User: The target is the ubiquitin-like domain-containing protein from Tulasnella calospora MUT 4182.

Target sequence: MSDFKLIVTDKLGRQVTVTANPSTTVDQLKELVADKTGLSGPEIILGKKNTYVIYSNGTATLSNYKIDERTPLFMRQ

Starting nanobody, numbered sequentially along the chain: QVQLQESGGGLVQAGGSLRLSCAVSGSLSSFQDVDWYRQAPGKQRELVASLTRGGRTNYADSVKGRFTITRDNAKNTVYLQMNSLKPEDTAVYYCHAVRIITPGGDRLQPYWGQGTQVTVSS

In silico complex, binder last:
């Protein structure tokens, strides 16, 4: 499994790109976003862009949620 | 049934101020974030200000430095203080909030107010 890029969009339309892989956990992904944004990782809520679905299980992997390089993500706090 | 109701809109001269209120019929402290959106005629609804559960604020560039979002959990009310108003600020302003649906915790429930008109004359 190789690394891939994910695009995470906030409520103001600002985007960050992070590099992850299928074994990355949701908690780890929050920390990658936090490193790029200066936010606190635990305060970040990640979800699927243009939906009200959130990825609430911090220990679940991206593959558990079927998140891949084509999955648009959003974040809120 | 949670409801959001805006008030405080009206007609104001350019350079003036208004304070919008959003009364929440439930517990405001149960929400993740609360926001103000606005929609001018012929335009898409846009985020104006956001206040997170943790107290962090975010503002659209067009209002930064002029608008302030606050909340009073004891009164279950969210405020938008609007200073140095411009004709470009003319819009219907909407209160918006989300909270996590339990059980499961894997979905957000959105709530929208009915809107309040703000008109800024030149």
């Amino acid at each position: 499994m190789s690394d891939f890029k994910l695009i995470v969009t906030d409520k103001l339309g600002r985007q960050v790109t992070v590099t992850a892989n299928p074994s990355t956990t949701v908690d780890q992904l929050k920390e990658l976003v936090a490193d790029k944004t200066g936010l606190s990782g635990p305060e970040i809520i990640l979800g699927k862009k243009n939906t009200y679905v959130i990825y609430s299980n911090g220990t679940a992997t991206l593959s558990n949620y079927k998140i891949d390089e084509r999955t648009p993500l959003f974040m809120r706090q | 049934q949670v409801q959001l109701q805006e008030s405080g809109g009206g007609l104001v001269q350019a350079g003036g101020s208004l304070r919008l209120s959003c009364a929440v019929s439930g517990s405001l402290s149960s929400f993740q974030d609360v926001d103000w959106y606005r929609q001018a005629p012929g335009k898409q609804r846009e985020l104006v200000a956001s206040l997170t559960r943790g107290g962090r604020t975010n503002y659209a560039d067009s209002v930064k430095g002029r608008f302030t979002i606050t909340r009073d959990n004891a009164k279950n009310t969210v405020y938008l203080q609007m200073n140095s108003l411009k004709p470009e600020d003319t819009a219907v302003y909407y209160c918006h909030a989300v909270r996590i649906i339990t059980p499961g915790g894997d979905r957000l429930q959105p709530y929208w107010g009915q809107g309040t008109q703000v008109t800024v004359s030149s």

Every structure and binding effect discussed here is computed, not measured.

In the first round, does I100W/G105D leave binding intact?

Model: Yes, predicted binding is essentially untouched. Binder I100 rests against target I54, whereas W100 only grazes target I45, and position 105 stays peripheral. New contacts, including binder H96 and V98 with target Y52, may offset the losses. The starting design remains the current lead.

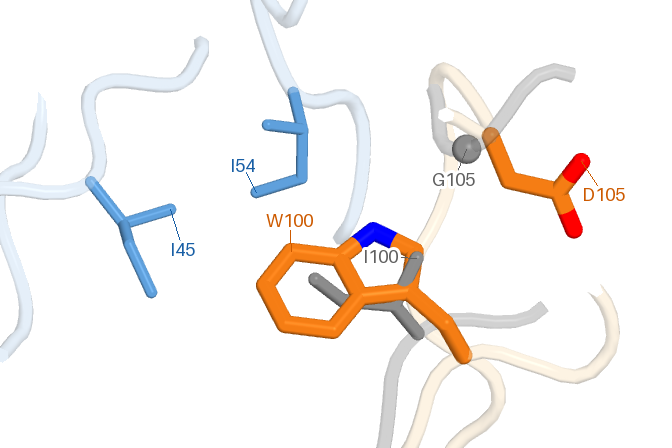
I100W/G105D near target I45 and I54, with old side chains gray, new ones orange and target residues blue. Throughout, dashed lines are the polar contacts of just the one model drawn; the text counts only contacts that most of the models share.

User: Does T52K/R56G/D106E help or hurt?

Model: It hurts predicted binding badly. Glycine removes binder R56's salt bridge to target E43 and its packing against target L39, a plausible cause. Binder K52 adds a hydrogen bond to target Q77 and E106 keeps the backbone bond to target I54, apparently without compensating.

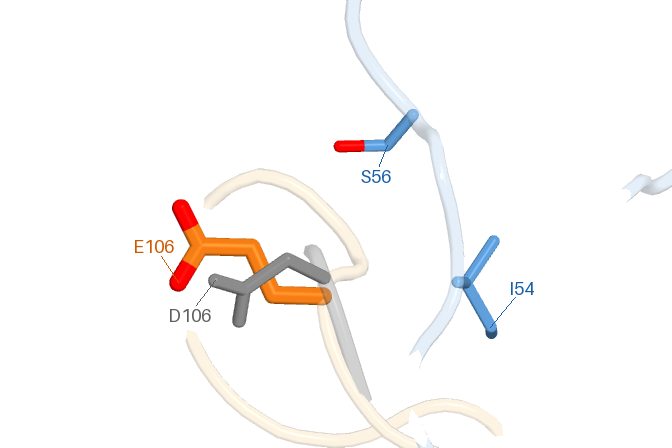
D106E beside target I54 and S56.

User: Following D35S/T52R/R56H, how does the binder compare with the current lead?

Model: It is predicted to bind far worse. No reliable pose emerges, so the new contacts are unknown. Binder D35 and R56 form salt bridges with target K11 and E43 respectively, and giving up both charges may be too costly.

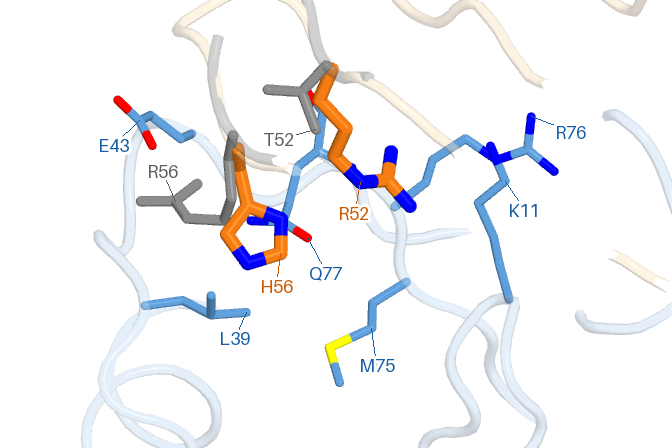
T52R/R56H overlaid on the earlier design's pose, near target K11, L39, E43 and Q77.

User: Classify the effect of T52I/R53A/D106F on binding as increased, decreased or unchanged.

Model: Sharply decreased, in the prediction. The contacts don't explain it: binder position 52 still meets target Q77, 53 has no stable partner either way, and 106 retains its backbone bond to target I54.

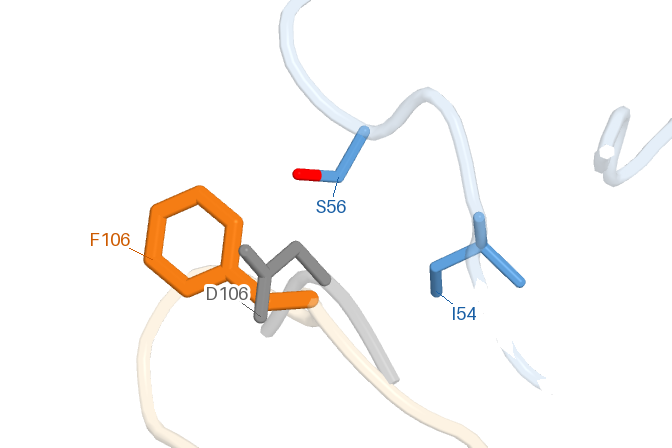
D106F beside target I54 and S56.

User: Where does F31L/N58E belong: stronger binder, weaker binder or no change?

Model: Stronger binder, as modelled, and it becomes the current lead. In CDR2, N58 only brushes target L12, R14 and Q77, while the negative E58 forms a salt bridge with target R14. Binder D106 also gains a hydrogen bond to target S56, and binder V98 meets target R76. Position 31 makes no lasting contact, so the new charge pair is the likelier cause, though it isn't tested alone.

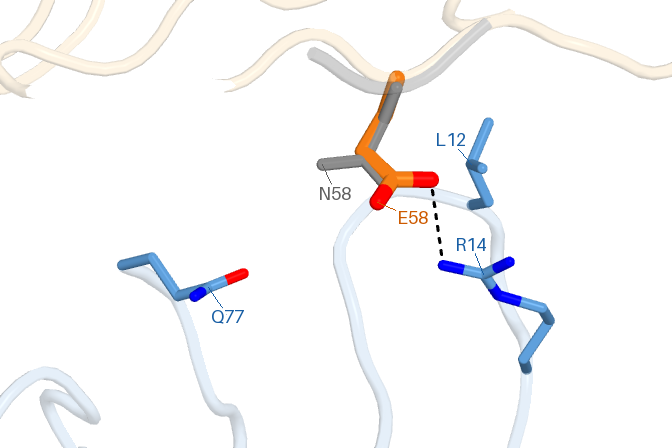
N58E with target L12, R14 and Q77.

User: On that new lead, does Q32H/G54N/I100V leave binding intact?

Model: No, it impairs predicted binding. Binder H32 keeps target I45 and adds Q77, while N54 just reaches target E43. In CDR3, the shorter V100 loses isoleucine's packing against target I54, but the three effects can't be separated.

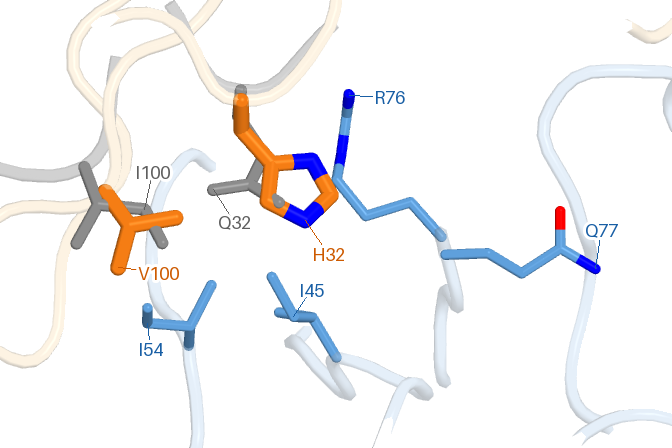
Q32H/I100V with target I45, I54, R76 and Q77.

User: Does G105R/R107K/P110L help or hurt?

Model: It hurts, with a large predicted loss. Binder positions 105 and 107 remain marginal. L110 lies against target Y52 as proline does, but binder L108 loses its packing on that ring. Proline's rigidity may help hold CDR3 in place.

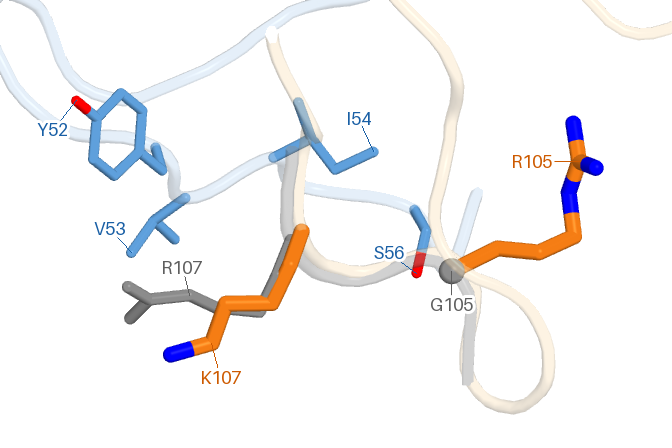
G105R/R107K near target Y52, V53, I54 and S56.

User: With D33W/Y59M, how does binding compare with the current lead?

Model: It is predicted to be comparable. In CDR1, W33 trades aspartate's salt bridges with target K11 and R76 for packing against R76. Binder D35 switches its salt bridge from K11 to R76, perhaps cushioning the change, and position 59 still only skims target L12. Neither mutation is kept.

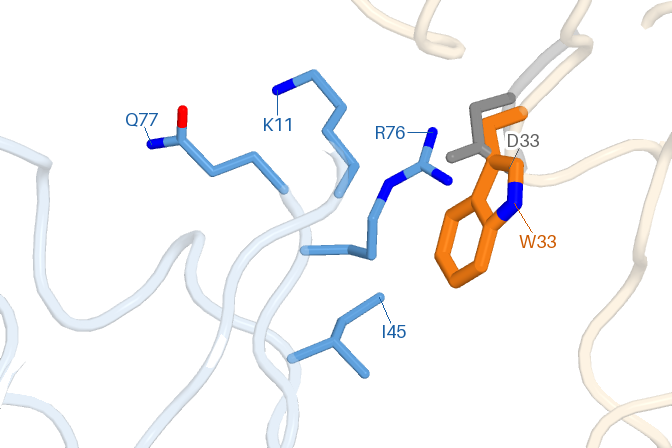
D33W among target K11, I45, R76 and Q77.

User: Is binding increased, decreased or unchanged by D33E/G54L/E58D?

Model: About unchanged, by prediction, so the current lead stays. Both acidic swaps preserve their salt bridges: binder E33 with target K11 and R76, and binder D58 with target R14. New packing, of L54 on target E43 and D58 on target L12, may be offset by D58 nearing the negative target D10 and by CDR3 losing contact with target R76.

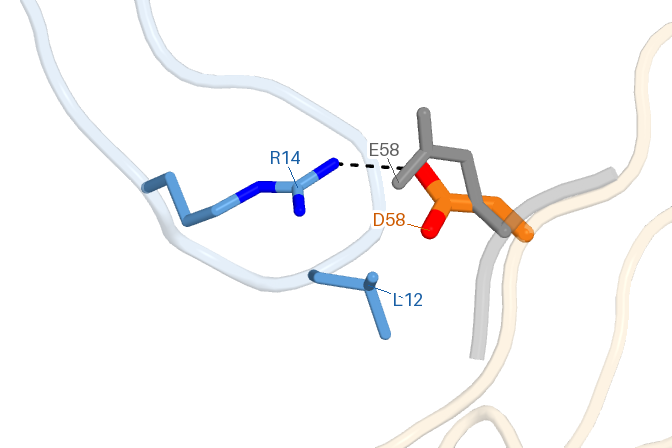
E58D beside target L12 and R14.

User: Sort S50M/V98L/G105Y into stronger binder, weaker binder or no change.

Model: Weaker binder, as computed. Binder M50 touches target K11 but lacks serine's hydrogen bond to it, and L98 still meets target R76. Binder Y105 gains a backbone hydrogen bond to target S56 while D106 loses its own bond there. The lost polar contacts may outweigh the gain.

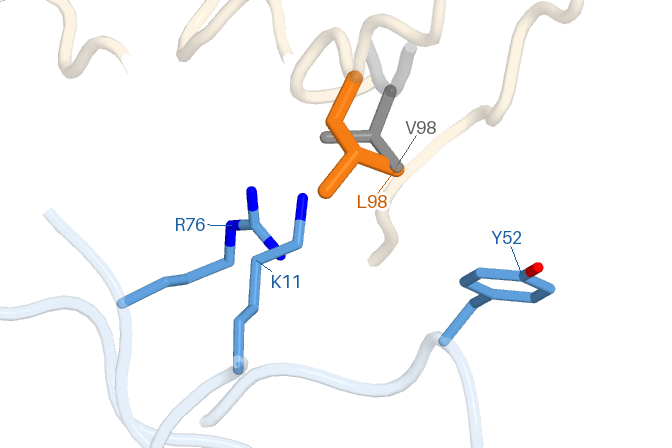
V98L near target K11, Y52 and R76.

User: Does Y59V/D106N/P110F leave binding intact?

Model: No, it severely impairs modelled binding. Binder N106 keeps the backbone bond to target I54 but drops the hydrogen bond to target S56. F110 still contacts target Y52, and position 59 stays marginal. That modest contact change hardly explains so large a loss; replacing proline may again matter.

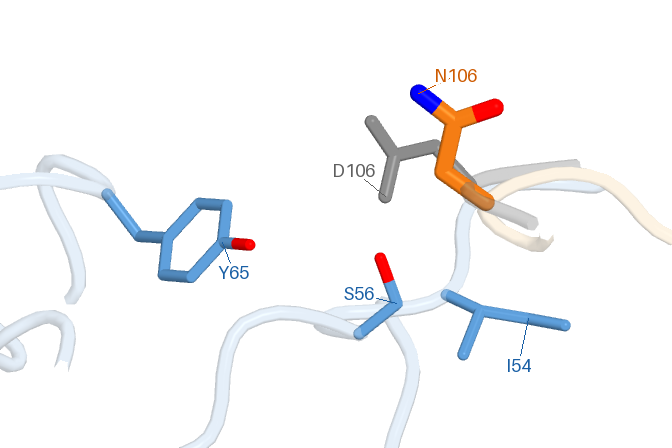
D106N with target I54, S56 and Y65.

User: Does R56L/Y59F/D106Y help or hurt?

Model: It is expected to hurt. Binder R56 lies against target Q77, which leucine scarcely reaches, and Y106 loses aspartate's hydrogen bond to target S56. Either could contribute, while F59, like tyrosine, merely brushes target L12.

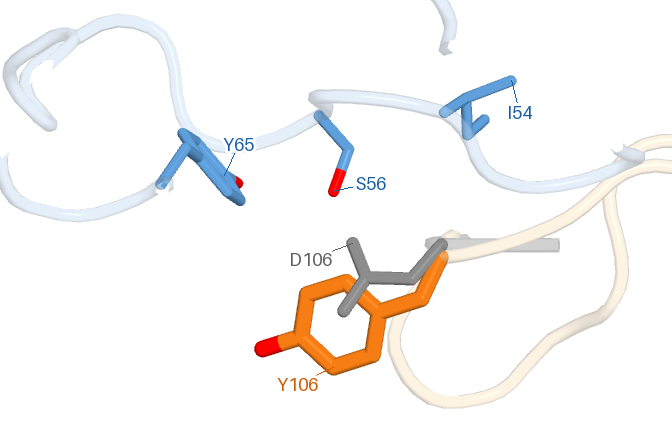
D106Y with target I54, S56 and Y65.

User: Following D33A/D35E/T102L, how does the binder compare with the current lead?

Model: It is predicted to bind better, and all three mutations carry forward. Binder A33 gives up the salt bridges to target K11 and R76, but the longer E35 reaches both, where D35 pairs only with K11. Binder E58 also gains a bridge to K11, and position 102 stays off the target. Better-placed acids may outweigh the hydrogen bonds lost from binder S50 to target K11 and binder D106 to target S56.

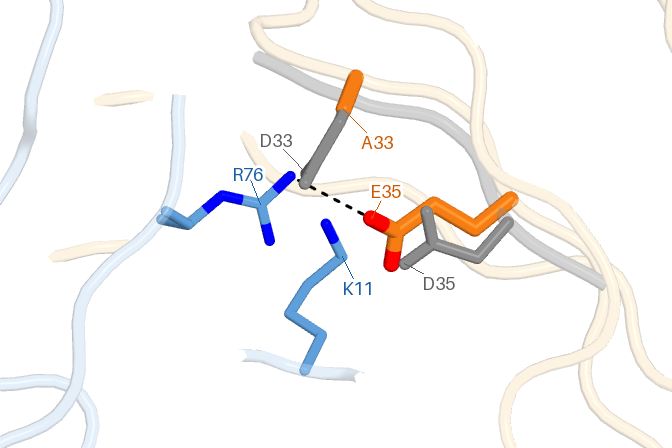
D33A/D35E with target K11 and R76.

User: Classify binding after R56W/I100V/L108M as increased, decreased or unchanged.

Model: Decreased, in the prediction. Binder W56 contacts target L39 and Q77 but loses arginine's hydrogen bond to Q77, and V100 loosens the contact with target I54. M108 keeps the backbone bond to target Y52 while exchanging target F74 for R76. No single mutation can be blamed.

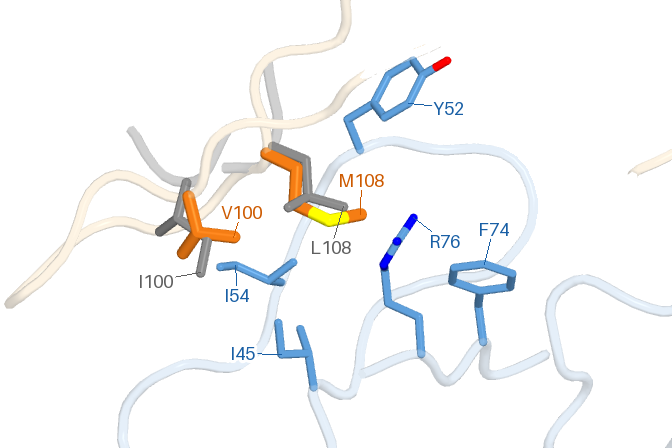
I100V/L108M among target I45, Y52, I54, F74 and R76.

User: Which bin fits R56E/Y59N/G105R: stronger binder, weaker binder or no change?

Model: Weaker binder, as modelled. Reversing the charge at binder position 56 sacrifices the hydrogen bond and packing with target Q77. Positions 59 and 105 make only glancing contact before and after, so losing R56 is the likeliest explanation.

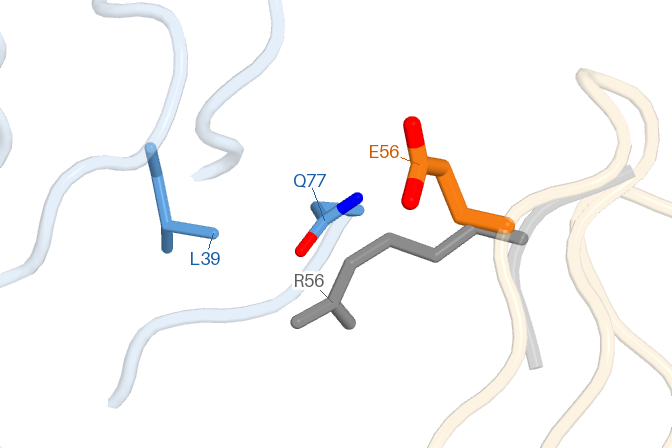
R56E near target L39 and Q77.

User: Does Q32H/I100V/P103V leave binding intact?

Model: Yes, and it improves predicted binding, becoming the current lead. Binder H32 retains contact with target I45 and Q77 and adds a hydrogen bond to Q77's backbone. V100 eases off target I54, and position 103 has no stable partner, but binder D106 now nestles against target I54 and S56, hydrogen bonding to the latter. Q32H/I100V also appears in a losing round with G54N, so its value seems to depend on the accompanying mutations.

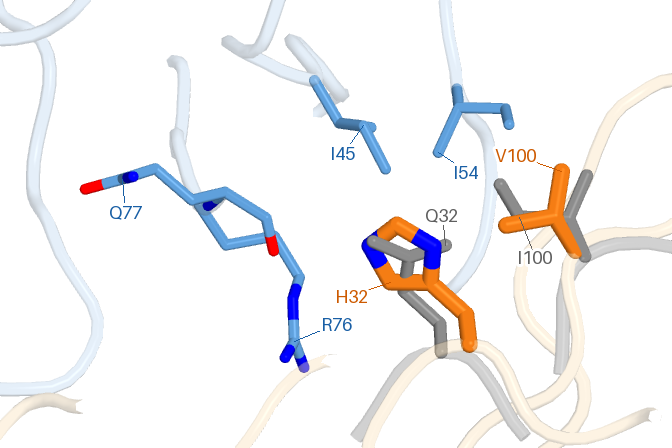
Q32H/I100V with target I45, I54, R76 and Q77.

User: Which design is best overall, and what does this target want?

Model: The best carries F31L/Q32H/D33A/D35E/N58E/I100V/T102L/P103V. It is predicted to bind far better than the start, with a confidently modelled interface.

Final sequence: QVQLQESGGGLVQAGGSLRLSCAVSGSLSSLHAVEWYRQAPGKQRELVASLTRGGRTEYADSVKGRFTITRDNAKNTVYLQMNSLKPEDTAVYYCHAVRVILVGGDRLQPYWGQGTQVTVSS

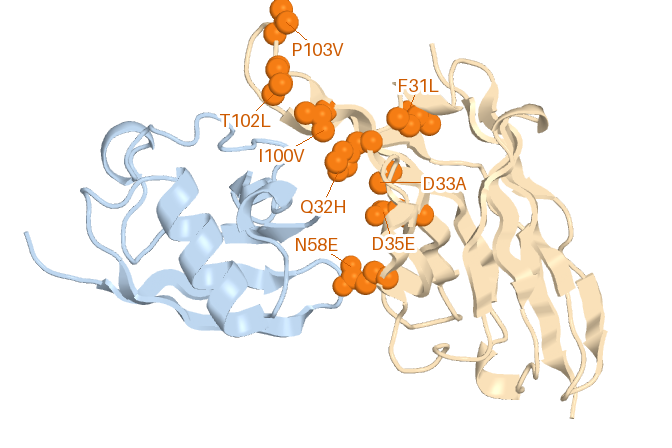
The whole final complex, with the target pale blue, the binder pale orange and side chains that differ from the start as orange spheres.

The predictions favor acids facing the target's basic residues: binder E35 for K11 and R76, and binder E58 for K11 and R14. With those present, an acid at 33 appears dispensable. Framework L47 lies against target K11 and L12, binder H32 meets target I45 and Q77, and the long, positive binder R56 engages target E43 and Q77.

In CDR3, they favor backbone pairing of D106 with target I54 and L108 with target Y52. The short, polar D106 side chain also bonds to target S56, hydrophobic L108 covers target I54 and F74, and rigid P110 sits against target Y52.

They argue against replacing binder T52, R56, D106 or P110. Every variant that does so has weaker predicted binding, although each carries other mutations too.